# Residue-by-Residue Redesign of a Minibinder Against a PIN Domain

The target is a PIN domain protein from Alphaproteobacteria, and the sequence used here may be one domain of it. PIN domains are best known as nucleases that cut RNA.

Target sequence: MFLTDANVFIEAKNRYYDFDICPGFWDWMDAQVPEMKVCSIKPVYDELAGGGDSLSRWVKDRRADGRFLKVDDVAAQTFFARVAATVQAGAFKPEAKAQFLSGADPWLVAKAGAIGATVVTQEKYQAGAQRRVPLPNICQAFGVPYIDTFELLKQGAAKFRIAV

The site lies mostly on helices. F80, W107, P43, V74 and L101 give it apolar surface, and a run of alanines (A81, A84, A85) makes part of it shallow. Among these sit polar and charged residues, including E47, Q77 and R82. The binder is a minibinder of 75 residues, which meets the site with its third helix, the loop after it, its fourth helix and the tail beyond.

Starting binder sequence: DEARERFRELSRRAREVVAREPDLSEEERRRARRRLDELEEAVERNERVARFFERQKFEPEGLAALVALAPGLFQ

Backbone model:
């Protein structure tokens, strides 16, 4: 099981797989839901639904199909406490800690760790980061595997073709 | 205000979890209780703190873990 961060959706919509340019990406994402292969979490839904754009509408239309996993279980919340402690002990600036911990990313690490999922993110590991808390750095600290969108598509055997 | 009331109930239940936890020393129990007191005060000052716990539907065990491990999250 793969769990995507918010930026996977945002960059797909805005840069690489625009709804009009590559509807196949979005159809492929929908096709991964019946077997729960590629999902995300409720906190990511909450960030995207507030956007007021075509991506916000896309996620709202899919609110009830089960792809946005809840984080209301004790295992996820206990793991979140561990993530929060690690971030607060890190050499990050106070505002970077606050920004990270107020968003969806700590919950993504916590849920992925709790259920044995792989995180999907466009972010890169950054040794010595202080001005922001990079999601890969926290994944690595907890042994939570992570890949980017290209690797997700490769591992999911995604194939897009020109319509005929 | 409803978010504050729900947090007070959550906090009350989390105190019971802390009291029952066999792996906590008496010093650790006292610290966890103080941290819950501080968090309740923070909730009264700022409703956004209460909404965080409501939005994520925190369980008493999750709150107990949070105050034990990451007490500075809302300070």
């Amino acid at each position: 099981m793969f769990l995507t961060d918010a930026n996977v959706f945002i960059e797909a919509k805005n840069r690489y797989y625009d709804f009009d340019i590559c509807p196949g990406f979005w159809d492929w994402m929908d096709a991964q839901v019946p077997e729960m292969k590629v999902c995300s979490i409720k906190p990511v839904y909450d960030e995207l639904a507030g956007g007021g754009d075509s991506l916000s509408r896309w996620v709202k239309d899919r609110r009830a199909d089960g792809r946005f996993l809840k984080v209301d279980d004790v295992a996820a919340q206990t793991f979140f406490a561990r993530v929060a402690a690690t971030v607060q002990a890190g050499a990050f600036k106070p505002e970077a800690k606050a920004q990270f911990l107020s968003g969806a990313d700590p919950w993504l690490v916590a849920k992925a760790g709790a259920i044995g999922a792989t995180v999907v993110t466009q972010e890169k590991y950054q040794a010595g980061a202080q001005r922001r808390v990079p999601l890969p750095n926290i994944c690595q600290a907890f042994g939570v595997p992570y890949i980017d969108t290209f690797e997700l598509l490769k591992q999911g055997a995604a194939k897009f073709r020109i319509a005929v | 205000d409803e978010a504050r009331e729900r947090f007070r109930e959550l906090s009350r239940r989390a105190r019971e979890v802390v009291a029952r936890e066999p792996d906590l020393s008496e010093e650790e129990r006292r610290r966890a209780r103080r941290r819950l007191d501080e968090l309740e005060e923070a909730v009264e000052r700022n409703e956004r703190v209460a909404r965080f716990f409501e939005r994520q539907k925190f369980e008493p065990e999750g709150l107990a873990a949070l105050v034990a491990l990451a007490p500075g999250l809302f300070q």

Structures and changes in binding alike were computed with a structure prediction model; nothing was measured in a laboratory. Below, "the parent sequence" means the best design so far, to which each new replacement was made.

1. The first design carried E61N, in the binder's fourth helix. By prediction, it rendered the binder far less sticky toward the target. In the parent sequence, E61 lay against the target's V74, with the carbon chain of the glutamate providing the contact. The model could not place N61 with confidence. Asparagine is shorter, so it probably offered V74 less cover.

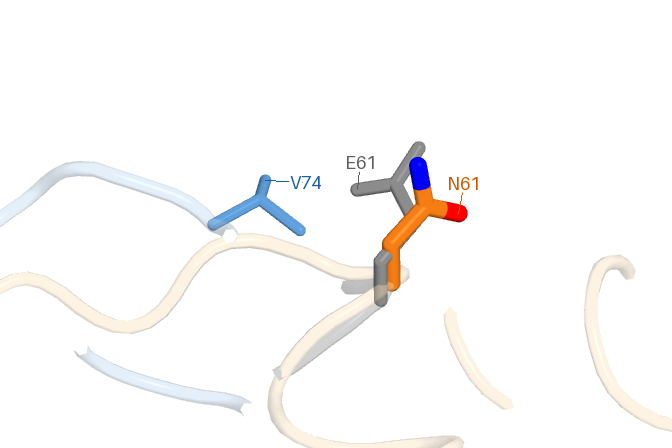
E61N laid onto the parent pose, with the old side chain in gray, the new one in orange and the target's V74 in blue. Dashes in these pictures mark polar contacts in a single prediction; a bond that most other predictions lack is treated as absent in the text.

2. The second design carried F58N, in the loop between the third and fourth helices. With it, the binder was probably a much weaker one than the parent sequence. F58 had packed on the target's Q77 and W107, while the position of N58 was left uncertain. A small polar side chain is a poor substitute for an aromatic ring beside a tryptophan, which may explain the predicted loss.

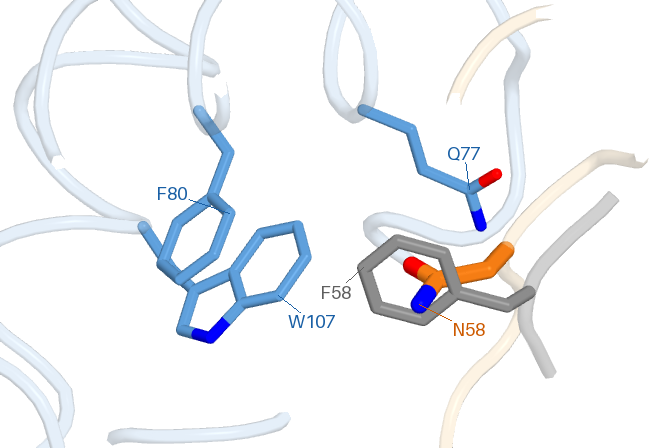
F58N laid onto the parent pose, with the target's Q77, F80 and W107.

3. The third design carried L73A, in the binder's C-terminal tail. L73A and predicted binding to the target: downward, and steeply. L73 had packed on the target's F80 and L101, two apolar residues. The alanine was not placed reliably. It keeps the apolar character but loses most of the bulk, so the likely cost was buried surface.

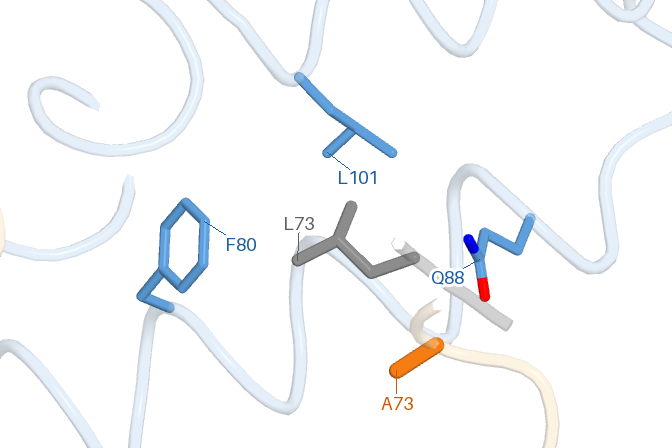
L73A laid onto the parent pose, with the target's F80, Q88 and L101.

4. The fourth design carried L73T, at the same tail position. When it was introduced into the parent sequence, predicted binding declined by a large margin. In place of leucine's packing on F80 and L101, T73 made only slight contact with the target's A84, Q88 and L101. Threonine is smaller than leucine and carries a hydroxyl group, so it was probably less able to fill this apolar spot.

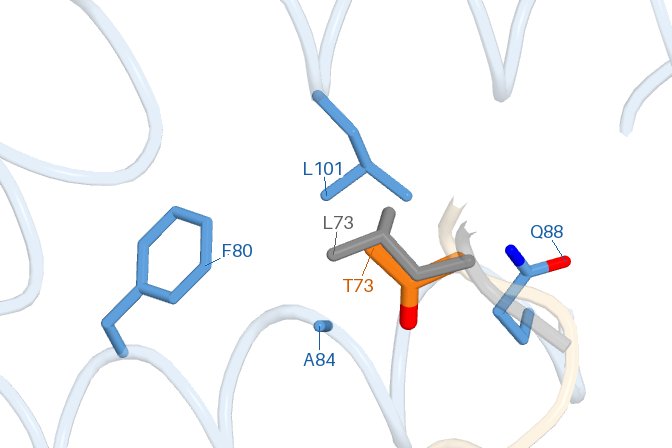
L73T, with the target's F80, A84, Q88 and L101.

5. The fifth design carried F58Y/A70W, one replacement in the loop and one just after the fourth helix. By prediction, the pair left the binder far less sticky toward the target. F58 had packed on Q77 and W107, and A70 on the target's A84 and A85. Neither new side chain was placed with confidence. Tryptophan is far bulkier than alanine and may not have fitted against the small alanines, but the two effects cannot be separated.

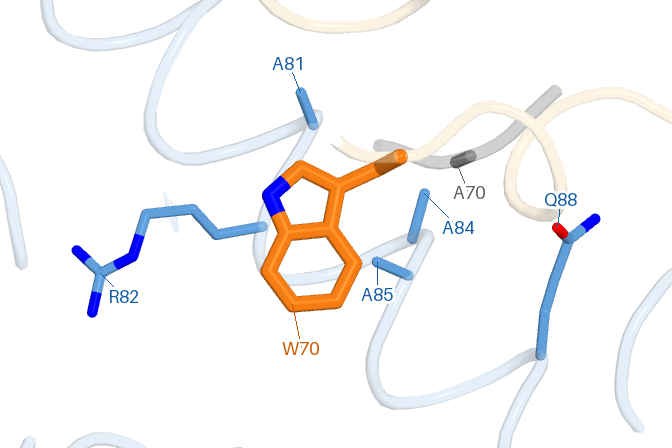
A70W laid onto the parent pose, with the target's A81, R82, A84, A85 and Q88.

6. The sixth design carried F52L/L66Y, on the third and fourth helices. The binder with both was probably much weaker than the parent sequence. F52 had packed on the target's F80 and W107, and L66 on F80 and A81, so both replacements altered the surroundings of F80. The model was unsure of both new side chains, and the contacts do not show which replacement mattered more.

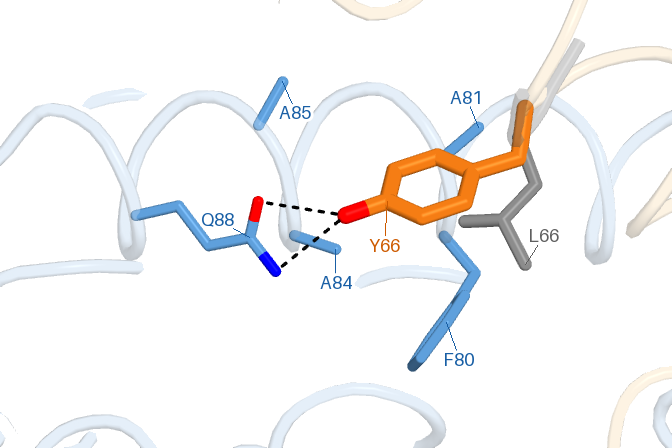
L66Y, with the target's F80, A81, A84, A85 and Q88.

7. The seventh design carried E59G, in the loop. E59G and predicted binding to the target: strongly downward. E59 had packed on the target's V74, and its backbone had hydrogen-bonded to Q77. The model gave no dependable position for G59. Glycine has no side chain with which to cover V74, and that is the simplest likely reason for the decline.

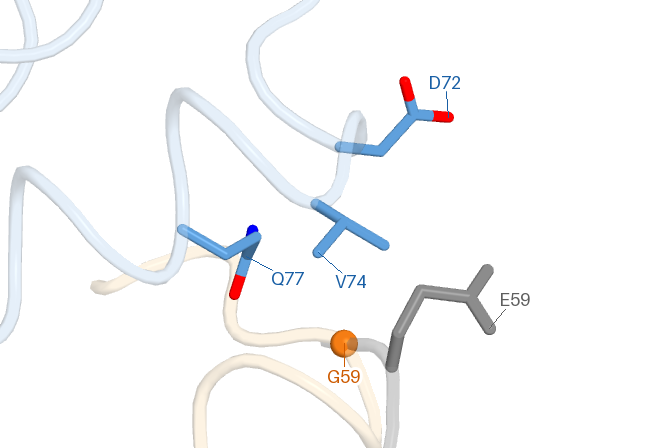
E59G, with the target's D72, V74 and Q77.

8. The eighth design carried Q56F, in the same loop. When it was introduced into the parent sequence, predicted binding improved. Q56 had packed on the target's W107 and formed a backbone hydrogen bond to Q77, and F56 kept both contacts. The gain may therefore lie in the quality of the packing, since an aromatic ring suits a tryptophan better than a polar amide does. F56 was carried forward into the parent sequence.

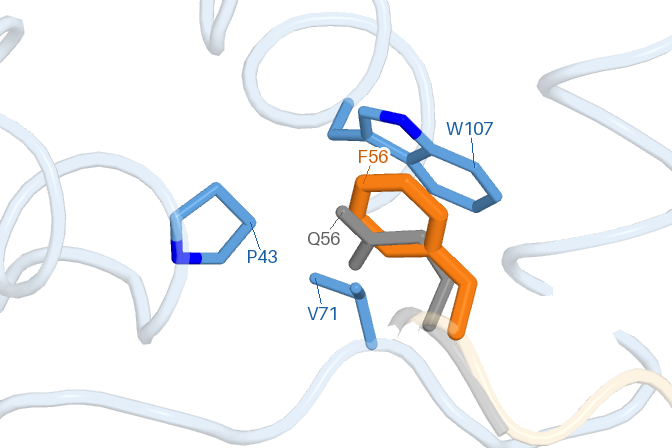
Q56F, with the target's P43, V71 and W107.

9. The ninth design carried F52G/R55Q, both on the third helix. By prediction, the binder became far less sticky toward the target. In the new parent sequence, F52 packed on F80, while R55 made only a marginal contact with the target's D46. Neither replacement was placed with confidence. Removing the ring of F52 probably hurt, though the pairing leaves the share of R55Q unknown.

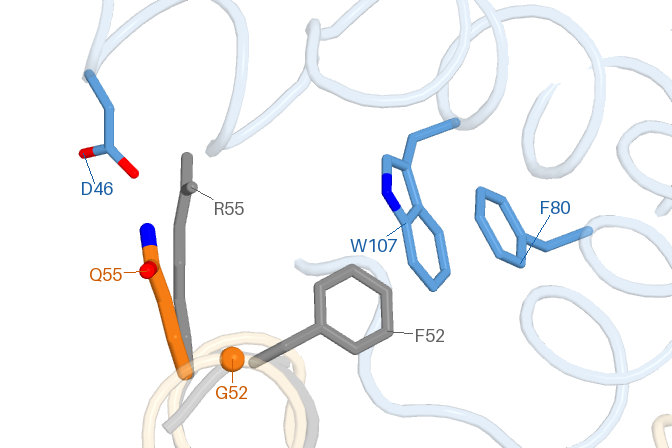
F52G/R55Q laid onto the parent pose, with the target's D46, F80 and W107.

10. The tenth design carried F52L alone. With it, the binder was probably much weaker than the parent sequence. F52 had packed on F80, and the model could not settle where L52 would go. Leucine is apolar too, so greasiness alone seems not to have been enough; the lost aromatic ring is the likeliest reason.

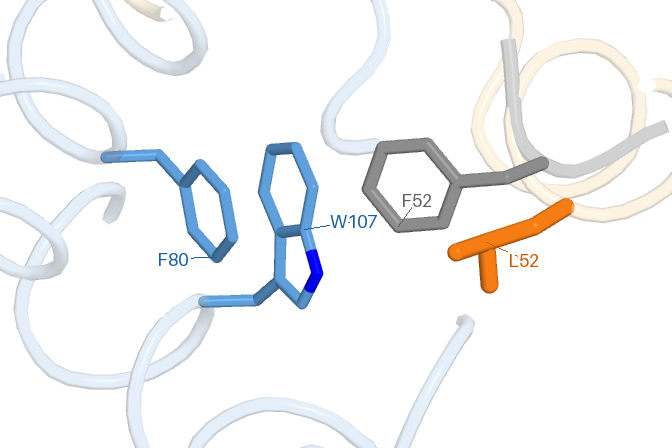
F52L, with the target's F80 and W107.

11. The eleventh design carried L69K, on the fourth helix. L69K and predicted binding to the target: downward, by a wide margin. L69 had packed on the target's A81 and R82, whereas K69 only grazed A81 and A85. Lysine brings a positive charge to a place beside the positively charged R82, which probably counted against it.

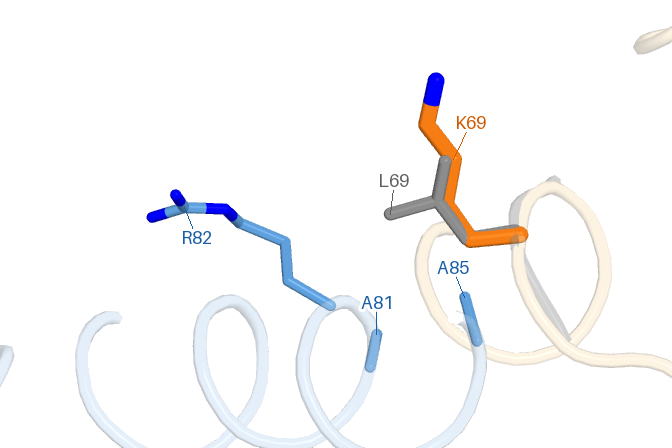
L69K, with the target's A81, R82 and A85.

12. The twelfth design carried E59T/L73M, in the loop and the tail. When the pair was introduced into the parent sequence, predicted binding improved. T59 kept the packing on V74 and the backbone hydrogen bond to Q77, and added a further hydrogen bond to Q77. M73 still packed on F80 and L101. Elsewhere, the binder's R55 gained a salt bridge with the target's E47 and a hydrogen bond to the backbone of S102. In exchange, F56 lost its backbone hydrogen bond to Q77, K57 its packing on D72, and A65 its packing on T78. The new polar contacts may account for the gain, but it cannot be assigned to either replacement. Both were carried forward.

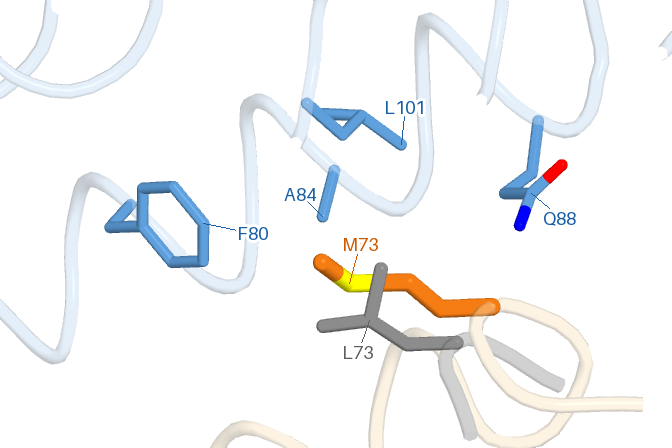
L73M, with the target's F80, A84, Q88 and L101.

13. The thirteenth design carried F52K/M73E, on the third helix and in the tail. By prediction, the binder was left far less sticky toward the target. F52 had packed on F80, and M73 on F80 and L101. Neither new side chain was placed reliably. Both replacements set a charge against apolar residues, a likely reason for the decline, although their shares remain unknown.

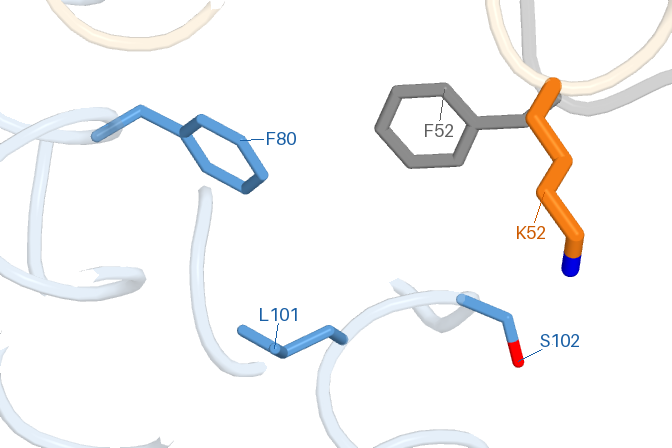
F52K laid onto the parent pose, with the target's F80, L101 and S102.

14. The fourteenth design carried F52W. With it, the binder was probably much weaker than the parent sequence. W52 packed on both F80 and W107, where F52 had packed on F80 alone, and F56 regained a backbone hydrogen bond to Q77. However, R55 lost both its salt bridge with E47 and its hydrogen bond to S102. The bulkier ring may have displaced its neighbor, at a cost the added packing did not repay.

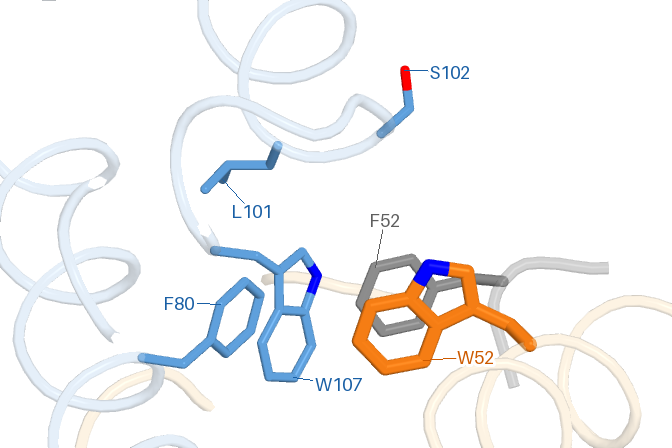
F52W, with the target's F80, L101, S102 and W107.

15. The fifteenth design carried F56N/T59P, both in the loop. F56N/T59P and predicted binding to the target: downward, and sharply. F56 had packed on the target's P43 and W107, while T59 had packed on V74 and hydrogen-bonded to Q77 through both backbone and side chain. The model was unsure of both replacements. Asparagine lacks the apolar ring and proline the hydroxyl group, so either could have contributed.

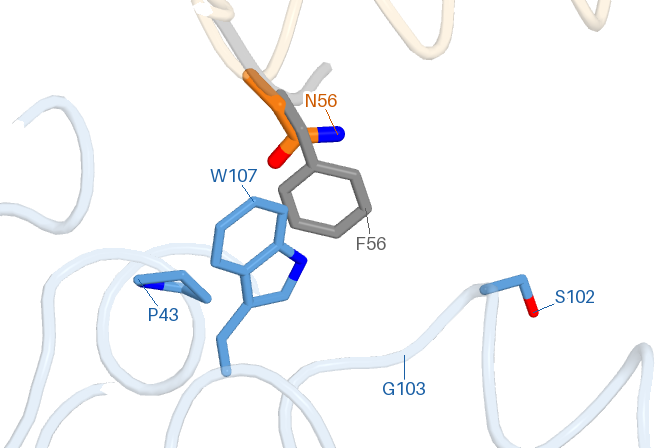
F56N laid onto the parent pose, with the target's P43, S102, G103 and W107.

16. The sixteenth design carried R55E/M73Y, on the third helix and in the tail. When the pair was introduced into the parent sequence, predicted binding declined by a large margin. E55 held no steady contact with the target, where R55 had paired with E47 and bonded to S102. Y73 packed on A84 and L101 rather than F80 and L101, and L69 lost its packing on R82. A negative charge facing E47 would be expected to repel, but the tyrosine may also have contributed.

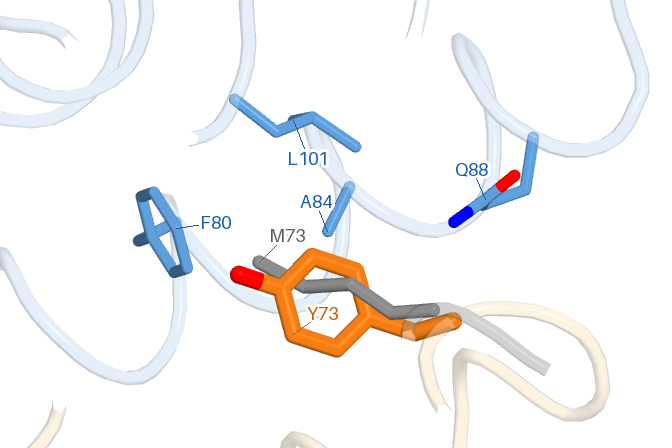
M73Y, with the target's F80, A84, Q88 and L101.

17. The seventeenth design carried F58I. By prediction, it made the binder less sticky toward the target, a clear decline though not a drastic one. F58 had packed on Q77, F80 and W107, while I58 kept only W107. Around it, F56 gained packing on G103, and T59 exchanged V74 for D72 and Q77. Isoleucine is apolar but lacks the flat ring, which probably reduced its reach across the site.

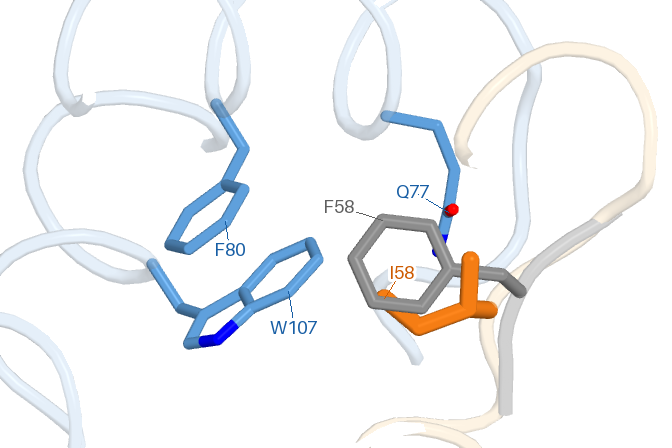
F58I, with the target's Q77, F80 and W107.

The best design overall was therefore the parent sequence established by the twelfth, which differs from the starting binder by Q56F/E59T/L73M. It is predicted to bind far better than the start, and its interface was modelled with confidence.

Final binder sequence: DEARERFRELSRRAREVVAREPDLSEEERRRARRRLDELEEAVERNERVARFFERFKFTPEGLAALVALAPGMFQ

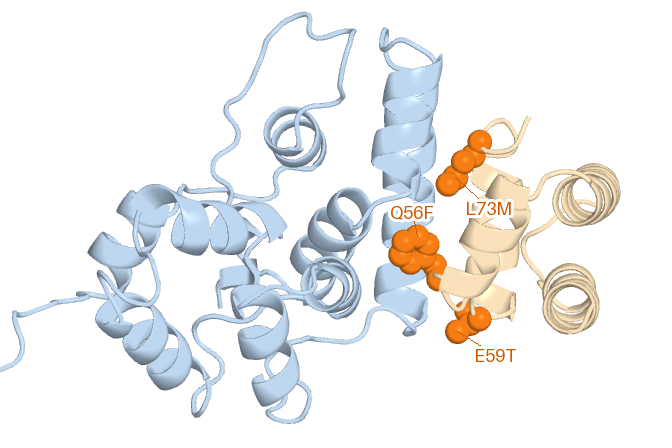
The whole final complex, with the target in pale blue, the binder in pale orange and the side chains that differ from the start as orange spheres.

What does this target want from a binder? The predictions favor aromatic rings in and beside the loop. Phenylalanine did best at position 52, against F80, where leucine and tryptophan each failed alone. It also did best at position 58, where asparagine cost much and isoleucine less. At position 56, phenylalanine beat glutamine beside W107. In the tail, position 73 favors a long, apolar side chain to reach F80 and L101: leucine and methionine both served, while alanine and threonine fell short.

Polar chemistry appears to help where the target offers a partner. Arginine at position 55 can pair with E47, and threonine at position 59 can bond to Q77 while covering V74, though its benefit was seen only alongside L73M. Position 61 favors glutamate over asparagine, and position 69 favors leucine over lysine near R82. L66 and A70 also contact the site, but they were changed only in pairs, so their needs are less certain. The predictions advise against trimming side chains that cover apolar residues, against placing charges there, and against assuming that a larger ring or an extra contact will bring tighter binding.